Side-chain choices in a minibinder for a tRNA-binding protein

How does a small helical protein grip a surface where charged, polar and oily groups lie side by side, many of them on loops? Our site, on a tRNA-binding protein from Solobacterium, poses this problem: covering its hydrophobic side chains also risks stripping water from their polar neighbors. All structures and outcomes here are computed predictions, untested by experiment.

Target sequence: MAAEVKKEVSFDVFGQLDFRAGTILKVEDVEKSTKLTKLTVDLGEEEPRTIVCSLREVREDYQSVAGKQALFLVNLAPRKIMGIESHGMLVTLGYDDGIADTLLFPEHPLPNGTRAS

Starting binder, 92 residues: SPEDYVEELIFIFIPLAMNGKNEEEIAKLAKEAYLEWGKKAIKEAKSKEEAEELREMAIDALDFVGIKVDKEELSEELEKEIKEFFKEEENQ

Predicted complex (target, then binder):
């Protein structure tokens, strides 16, 4: 049974979020963490980004995401966790429903940095 | 270990931050958990310096999950606990 729908938001709130396709170049464990994963992500910018996520905690084969494209929220203010500065968020399906996280793939390969709408 | 307490904070509060409910209630619960786990982590720390690092990491963890809290207030609260604990240890 699907979870209860969250409270309504205005279209303006959605318009403030910047989601883009990016390629996961590298997947590393976070030192001294049993649950966090550090991703190096090509989002079509001058340099790849570091994005920290919890794939290790919710997915047995978390390292298999290397080389795949996925969806990222790119306009979060930088956040520090376990000594690492994270620039954005990986968007997945399943976590809130107790299902092993899965990626959202573009239907076909896209240029990195392609925006969602 | 102190790192284990910080990691627990991250994964206790992700569901709360994501359920879209009362921000004030979420912040209250986060403060209570922060202080409760902070006191335990301070006792396991090997030095005052390590306890201060834990404090910084715990604040980072709350910020990372997106829970709106008064970071300065929480930092000061645990800083007081650290000072009292290590002052008492020195006097034994």
């Amino acid at each position: 049974m699907a979870a209860e729908v969250k409270k309504e938001v205005s279209f303006d709130v959605f318009g403030q979020l910047d989601f883009r396709a990016g390629t996961i170049l590298k997947v590393e464990d976070v030192e001294k963490s049993t649950k966090l994963t550090k991703l190096t992500v090509d989002l079509g910018e001058e340099e790849p980004r570091t994005i920290v996520c919890s794939l290790r905690e919710v997915r047995e084969d978390y390292q298999s995401v290397a080389g795949k494209q996925a969806l990222f929220l790119v306009n979060l203010a930088p956040r520090k966790i376990m000594g690492i500065e994270s620039h954005g968020m990986l968007v997945t399906l399943g976590y809130d429903d107790g299902i092993a996280d899965t990626l959202l793939f573009p239907e076909h390969p896209l240029p990195n940095g392609t925006r969602a709408s | 270990s102190p790192e284990d307490y910080v990691e627990e904070l991250i994964f206790i509060f992700i569901p709360l931050a994501m359920n879209g409910k009362n921000e004030e209630e979420i912040a209250k619960l986060a403060k209570e958990a922060y202080l409760e786990w902070g006191k335990k982590a301070i006792k396991e720390a090997k030095s005052k310096e390590e306890a201060e690092e834990l404090r910084e990491m715990a604040i980072d963890a709350l910020d990372f999950v997106g829970i709106k809290v008064d970071k300065e207030e929480l930092s000061e609260e645990l800083e007081k606990e650290i000072k009292e604990f290590f002052k008492e240890e020195e006097n034994q």

On the binder's first helix, Glu7 hydrogen-bonds to target Ser33 and Thr34 and to the backbone of Thr34 and Lys35. On its third helix, Phe64 rests against target Val52, Arg79 and Ile81. Each variant makes swaps in the best binder so far, the baseline, and is compared with it.

What happens with p.Glu7Asp + p.Ile14Leu + p.Phe64Leu, spread over both helices?

Prediction: The variant is predicted to bind more weakly, with no reliable placement on the target. Aspartate may fall short of Glu7's hydrogen-bond partners, while the leucines reshape Phe64's packing surface and Ile14's contact with target Tyr95. Their effects cannot be separated.

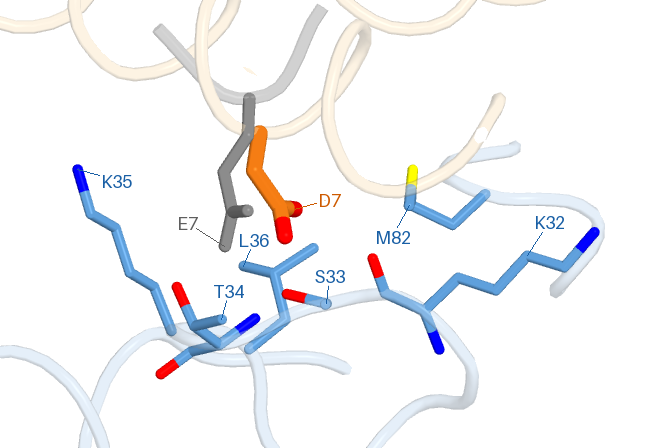
The p.Glu7Asp swap is overlaid on the baseline pose near target Ser33, Thr34 and Lys35, with the old side chain gray, the new one orange and target residues blue. Only one of the repeated predictions is pictured each time, with dashes for its possible hydrogen bonds; the discussion ignores those that don't recur across predictions.

What does p.Phe64Glu do on its own?

Prediction: Predicted affinity falls, and the binding pose is uncertain. An acid might pair with target Arg79, but it probably cannot replace a ring lying against oily Val52 and Ile81.

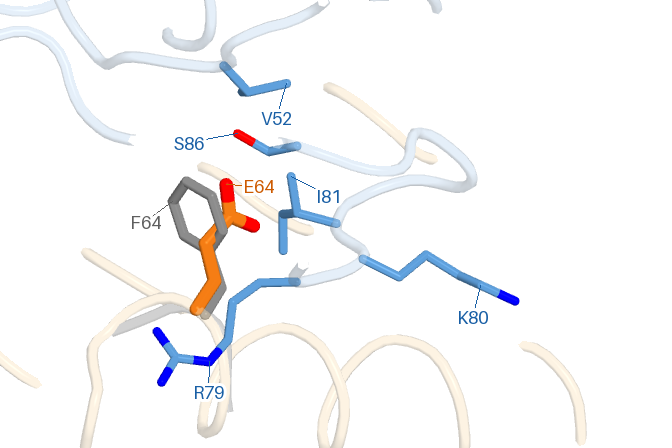
The p.Phe64Glu swap is overlaid on the baseline pose near target Val52, Arg79 and Ile81.

And a hydrophobic replacement, p.Phe64Met?

Prediction: This is also predicted to destabilize the complex, leaving no dependable pose. Methionine is oily but flexible, which suggests that the flat, rigid shape of phenylalanine matters too.

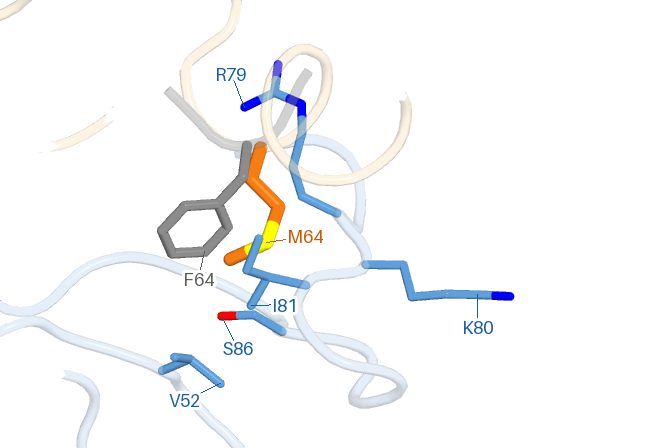
The p.Phe64Met swap is overlaid on the baseline pose near target Val52, Arg79 and Ile81.

How does p.Ile10Glu + p.Phe11Tyr + p.Gly20Lys fare, in the first helix and the following loop?

Prediction: Predicted affinity is lower, and the new contacts are unresolved. In the baseline, Ile10 meets target Ile81, Phe11 lies against target Lys35, Leu36 and Ser54, and Gly20 only grazes target Lys7. Burying a charge at position 10 is one plausible cost.

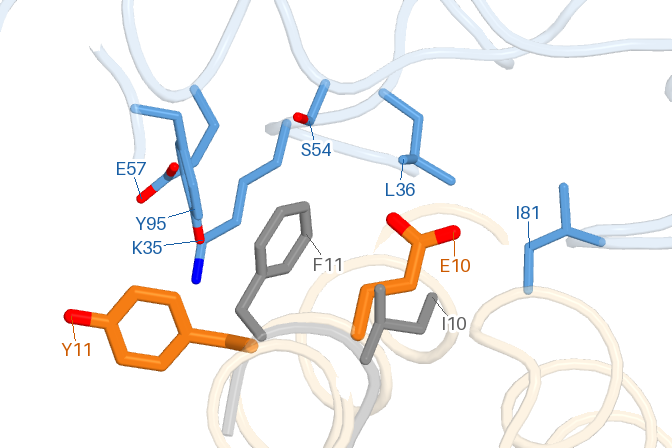
The p.Ile10Glu + p.Phe11Tyr swaps are overlaid on the baseline pose near target Lys35, Leu36, Ser54 and Ile81.

What about p.Ile10Thr alone?

Prediction: The binder is predicted to bind more weakly and cannot be placed with confidence. Threonine keeps isoleucine's branching but is smaller and more polar, so it probably covers target Ile81 less well.

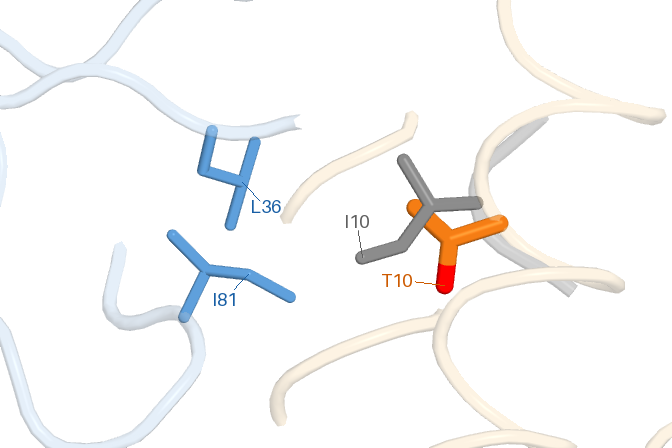
The p.Ile10Thr swap appears beside target Leu36 and Ile81.

What follows from p.Asp63Val, on the third helix?

Prediction: The swap is predicted to destabilize the complex, and no trustworthy pose emerges. Asp63 only brushes target Arg79, so direct contacts explain little, though a longer-range charge attraction may be lost.

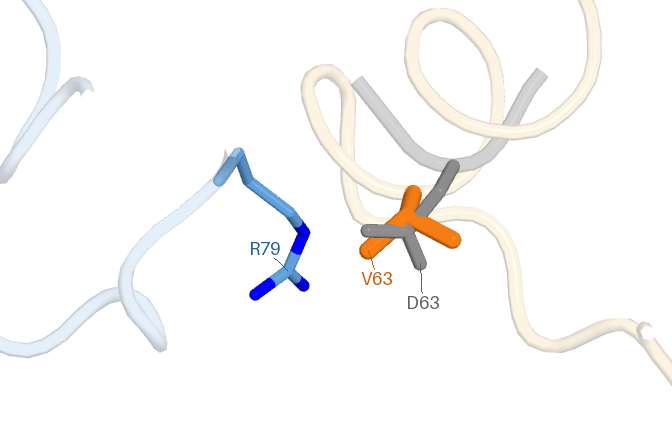
The p.Asp63Val swap appears beside target Arg79.

Back on the first helix, how does p.Ile10Tyr compare?

Prediction: Predicted affinity falls, with the pose again in doubt. A bulky ring may crowd target Ile81. Taken with threonine, this suggests that position 10 needs both moderate size and nonpolar character.

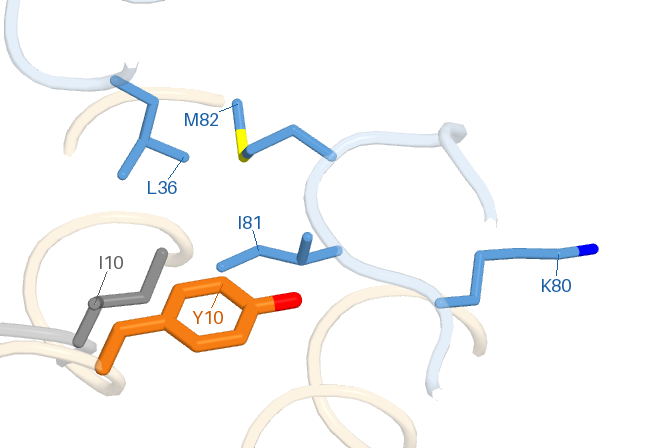
The p.Ile10Tyr swap appears with target Leu36, Lys80, Ile81 and Met82.

One helical turn along, what does p.Ile14Arg do?

Prediction: Predicted affinity rises sharply, and this variant becomes the baseline. Both side chains lie against target Tyr95, so the contacts do not explain the size of the gain. Arginine may suit a partly exposed position, offering its carbon chain to the ring while its charged tip stays hydrated.

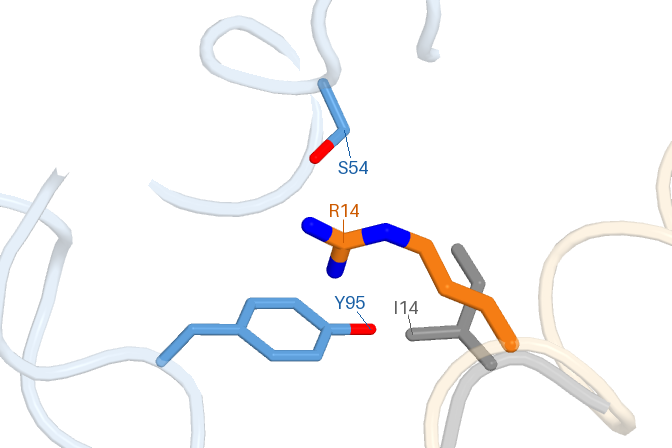
The p.Ile14Arg swap appears with target Ser54 and Tyr95.

What about p.Glu3Tyr, near the beginning of that helix?

Prediction: The variant is predicted to bind more tightly, and Tyr3 joins Arg14 in the baseline. Glu3 hardly reaches target Lys32, whereas tyrosine hydrogen-bonds to it and packs against both Lys32 and Met82. A ring bearing a hydroxyl seems well matched to this mixed surface.

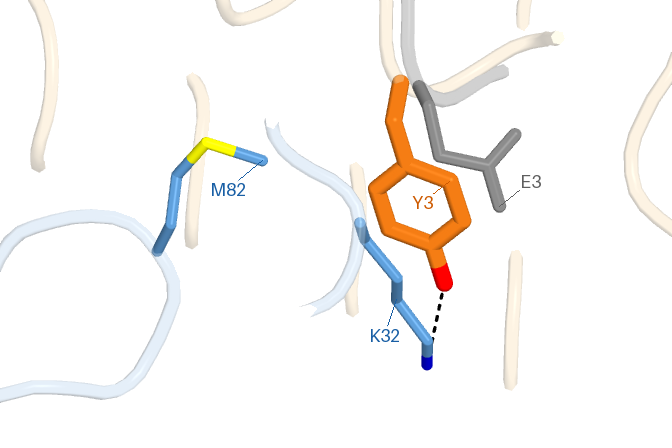
The p.Glu3Tyr swap appears with target Lys32 and Met82.

Where does p.Tyr3Phe + p.Met18Phe + p.Lys40Glu take us?

Prediction: Predicted affinity is lower. Phe3 still touches target Lys32 but loses the hydrogen bond and the Met82 contact. Late in the first helix, Phe18 keeps a backbone hydrogen bond to target Lys6 and adds packing against Asp96. Position 40, on the second helix, makes no lasting contact either way. The missing hydroxyl is a reasonable suspect, though it is not tested alone.

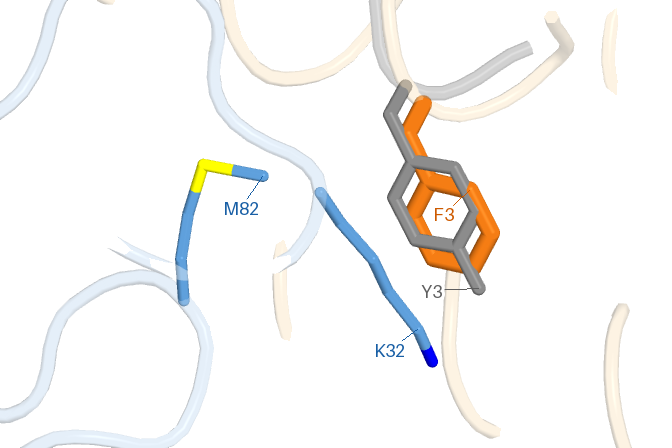
The p.Tyr3Phe swap appears with target Lys32 and Met82.

What should we expect of p.Glu7Gln + p.Lys21Tyr + p.Phe64Ile?

Prediction: The combination is predicted to destabilize the complex greatly, and its pose is unresolved. Gln7 lacks the charge that faces the target's Ser33 to Lys35 loop. Tyr21, in a binder loop, cannot keep Lys21's salt bridge to target Glu4, and Ile64 offers no ring to target Arg79 and Ile81. Any of these could contribute.

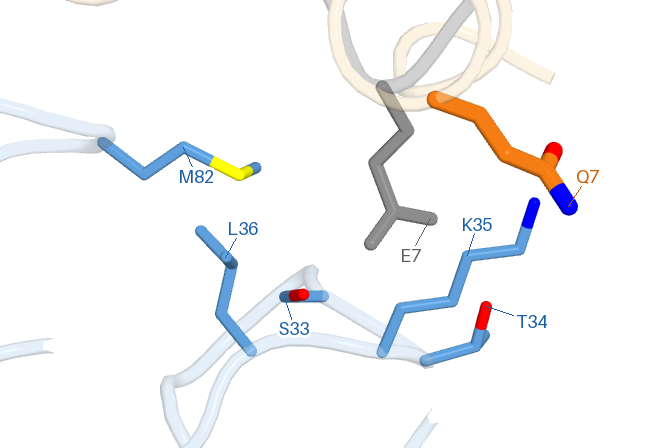
The p.Glu7Gln swap is overlaid on the baseline pose near target Ser33, Thr34 and Lys35.

How does p.Phe11Tyr + p.Lys21His + p.Met57Trp fare?

Prediction: Together these swaps are predicted to stabilize the complex, and all three enter the baseline. On the third helix, Met57 touches only target Met82, while the broader Trp57 also reaches Lys32 and Gly83. Tyr11 keeps contact with target Glu57 but gives up Lys35, Leu36 and Ser54. His21 loses the salt bridge, and binder Arg14 leaves target Tyr95. Tryptophan's wider coverage may outweigh these losses, but no variant isolates it.

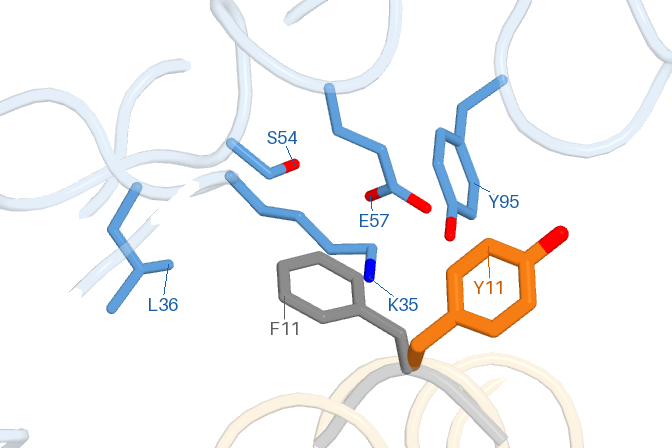
The p.Phe11Tyr swap appears with target Lys35, Leu36, Ser54 and Glu57.

What comes of p.Val6Met, on the first helix?

Prediction: Predicted affinity falls steeply. Val6 sits against target Met82, yet the longer methionine finds no steady partner. Binder Ile10 also loses target Ile81, and Trp57 loses target Gly83. Binder Glu56 gains a salt bridge to target Lys80, and Phe64 gains contact with target Val52. The extra length seems to shift the interface, at a cost the new contacts do not repay.

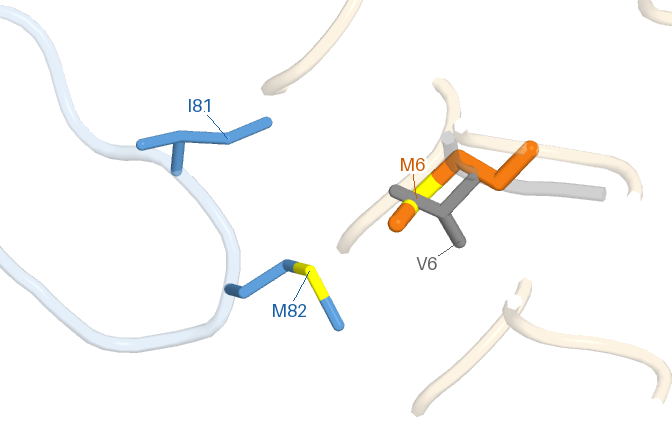
The p.Val6Met swap appears with target Ile81 and Met82.

What happens with p.Glu7Lys + p.Tyr11Phe + p.Asn19His, all on the first helix?

Prediction: This variant is predicted to bind far more weakly and has no reliable pose. In the baseline, Tyr11 touches target Glu57, and Asn19 only skims target Lys6 and Asp96. Lys7 is the likeliest cause, since it cannot accept glutamate's hydrogen bonds and would bring positive charge near target Lys35.

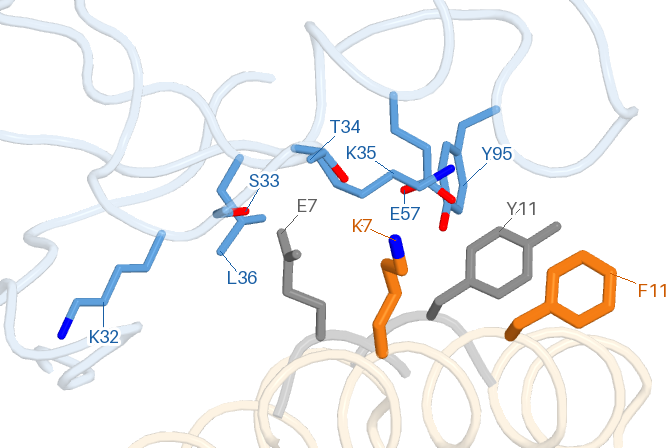
The p.Glu7Lys + p.Tyr11Phe swaps appear with target Ser33, Thr34, Lys35 and Glu57.

And p.Tyr11Phe by itself?

Prediction: Predicted affinity is essentially unchanged, so the baseline keeps Tyr11. Phenylalanine trades target Glu57 for Lys35, Leu36 and Ser54, apparently an even exchange. This points to the other swaps as the source of both the preceding loss and the gain seen when Tyr11 arrives.

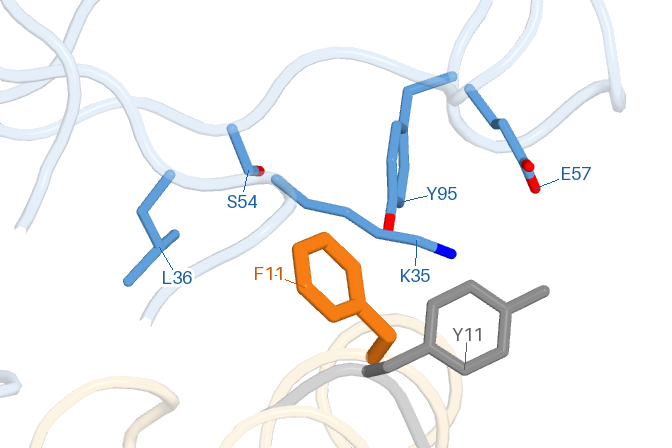
The p.Tyr11Phe swap appears with target Lys35, Leu36, Ser54 and Glu57.

What does p.Val6Glu + p.Glu7Gln + p.Phe64Met do?

Prediction: Predicted affinity is much lower, and the binder's placement is uncertain. Glu6 would put a charge against target Met82, Gln7 probably accepts weaker hydrogen bonds from the target loop, and Met64 removes the ring beside target Arg79 and Ile81. Only the last has been tried alone, unfavorably, in the starting design.

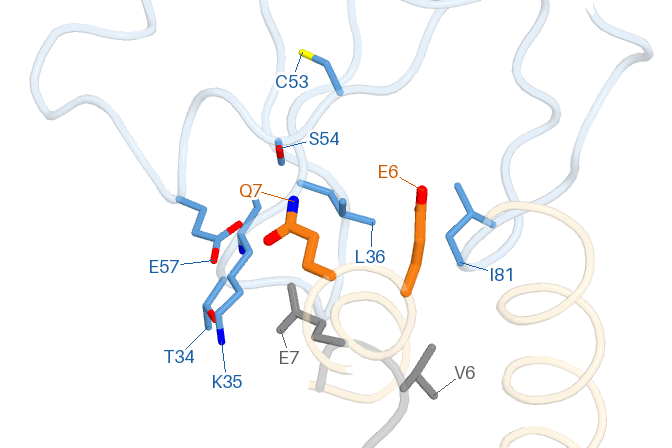
The p.Val6Glu + p.Glu7Gln swaps are overlaid on the baseline pose near target Thr34, Lys35, Leu36 and Ile81.

The best design overall carries p.Glu3Tyr + p.Phe11Tyr + p.Ile14Arg + p.Lys21His + p.Met57Trp. It is predicted to bind far more tightly than the start, with a confidently modelled interface.

Final sequence: SPYDYVEELIYIFRPLAMNGHNEEEIAKLAKEAYLEWGKKAIKEAKSKEEAEELREWAIDALDFVGIKVDKEELSEELEKEIKEFFKEEENQ

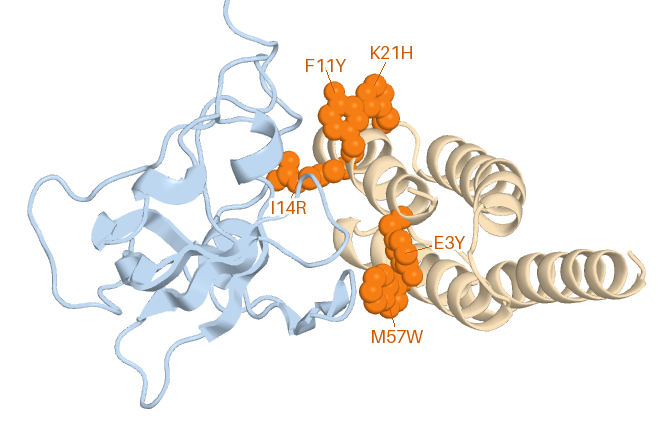
The whole final complex shows the target in pale blue and the binder in pale orange, with side chains that differ from the start as orange spheres.

So what does this target want from a binder? The predictions favor glutamate at position 7 to hydrogen-bond with the target's Ser33 to Lys35 loop, compact hydrophobic Val6 and Ile10 against target Met82, Ile81 and Leu36, and the ring of Phe64 against target Arg79 and Ile81. Around this core they favor Tyr3, and less certainly Trp57, over target Lys32 and Met82. They also prefer arginine to isoleucine at position 14 and aspartate to valine at 63, for reasons the contacts leave open, while position 11 accepts phenylalanine or tyrosine.

They argue against lengthening Val6, making Ile10 polar or bulky, and giving up the ring of Phe64. Shortening Glu7 or changing its charge also looks unfavorable, although that evidence comes only from combined swaps.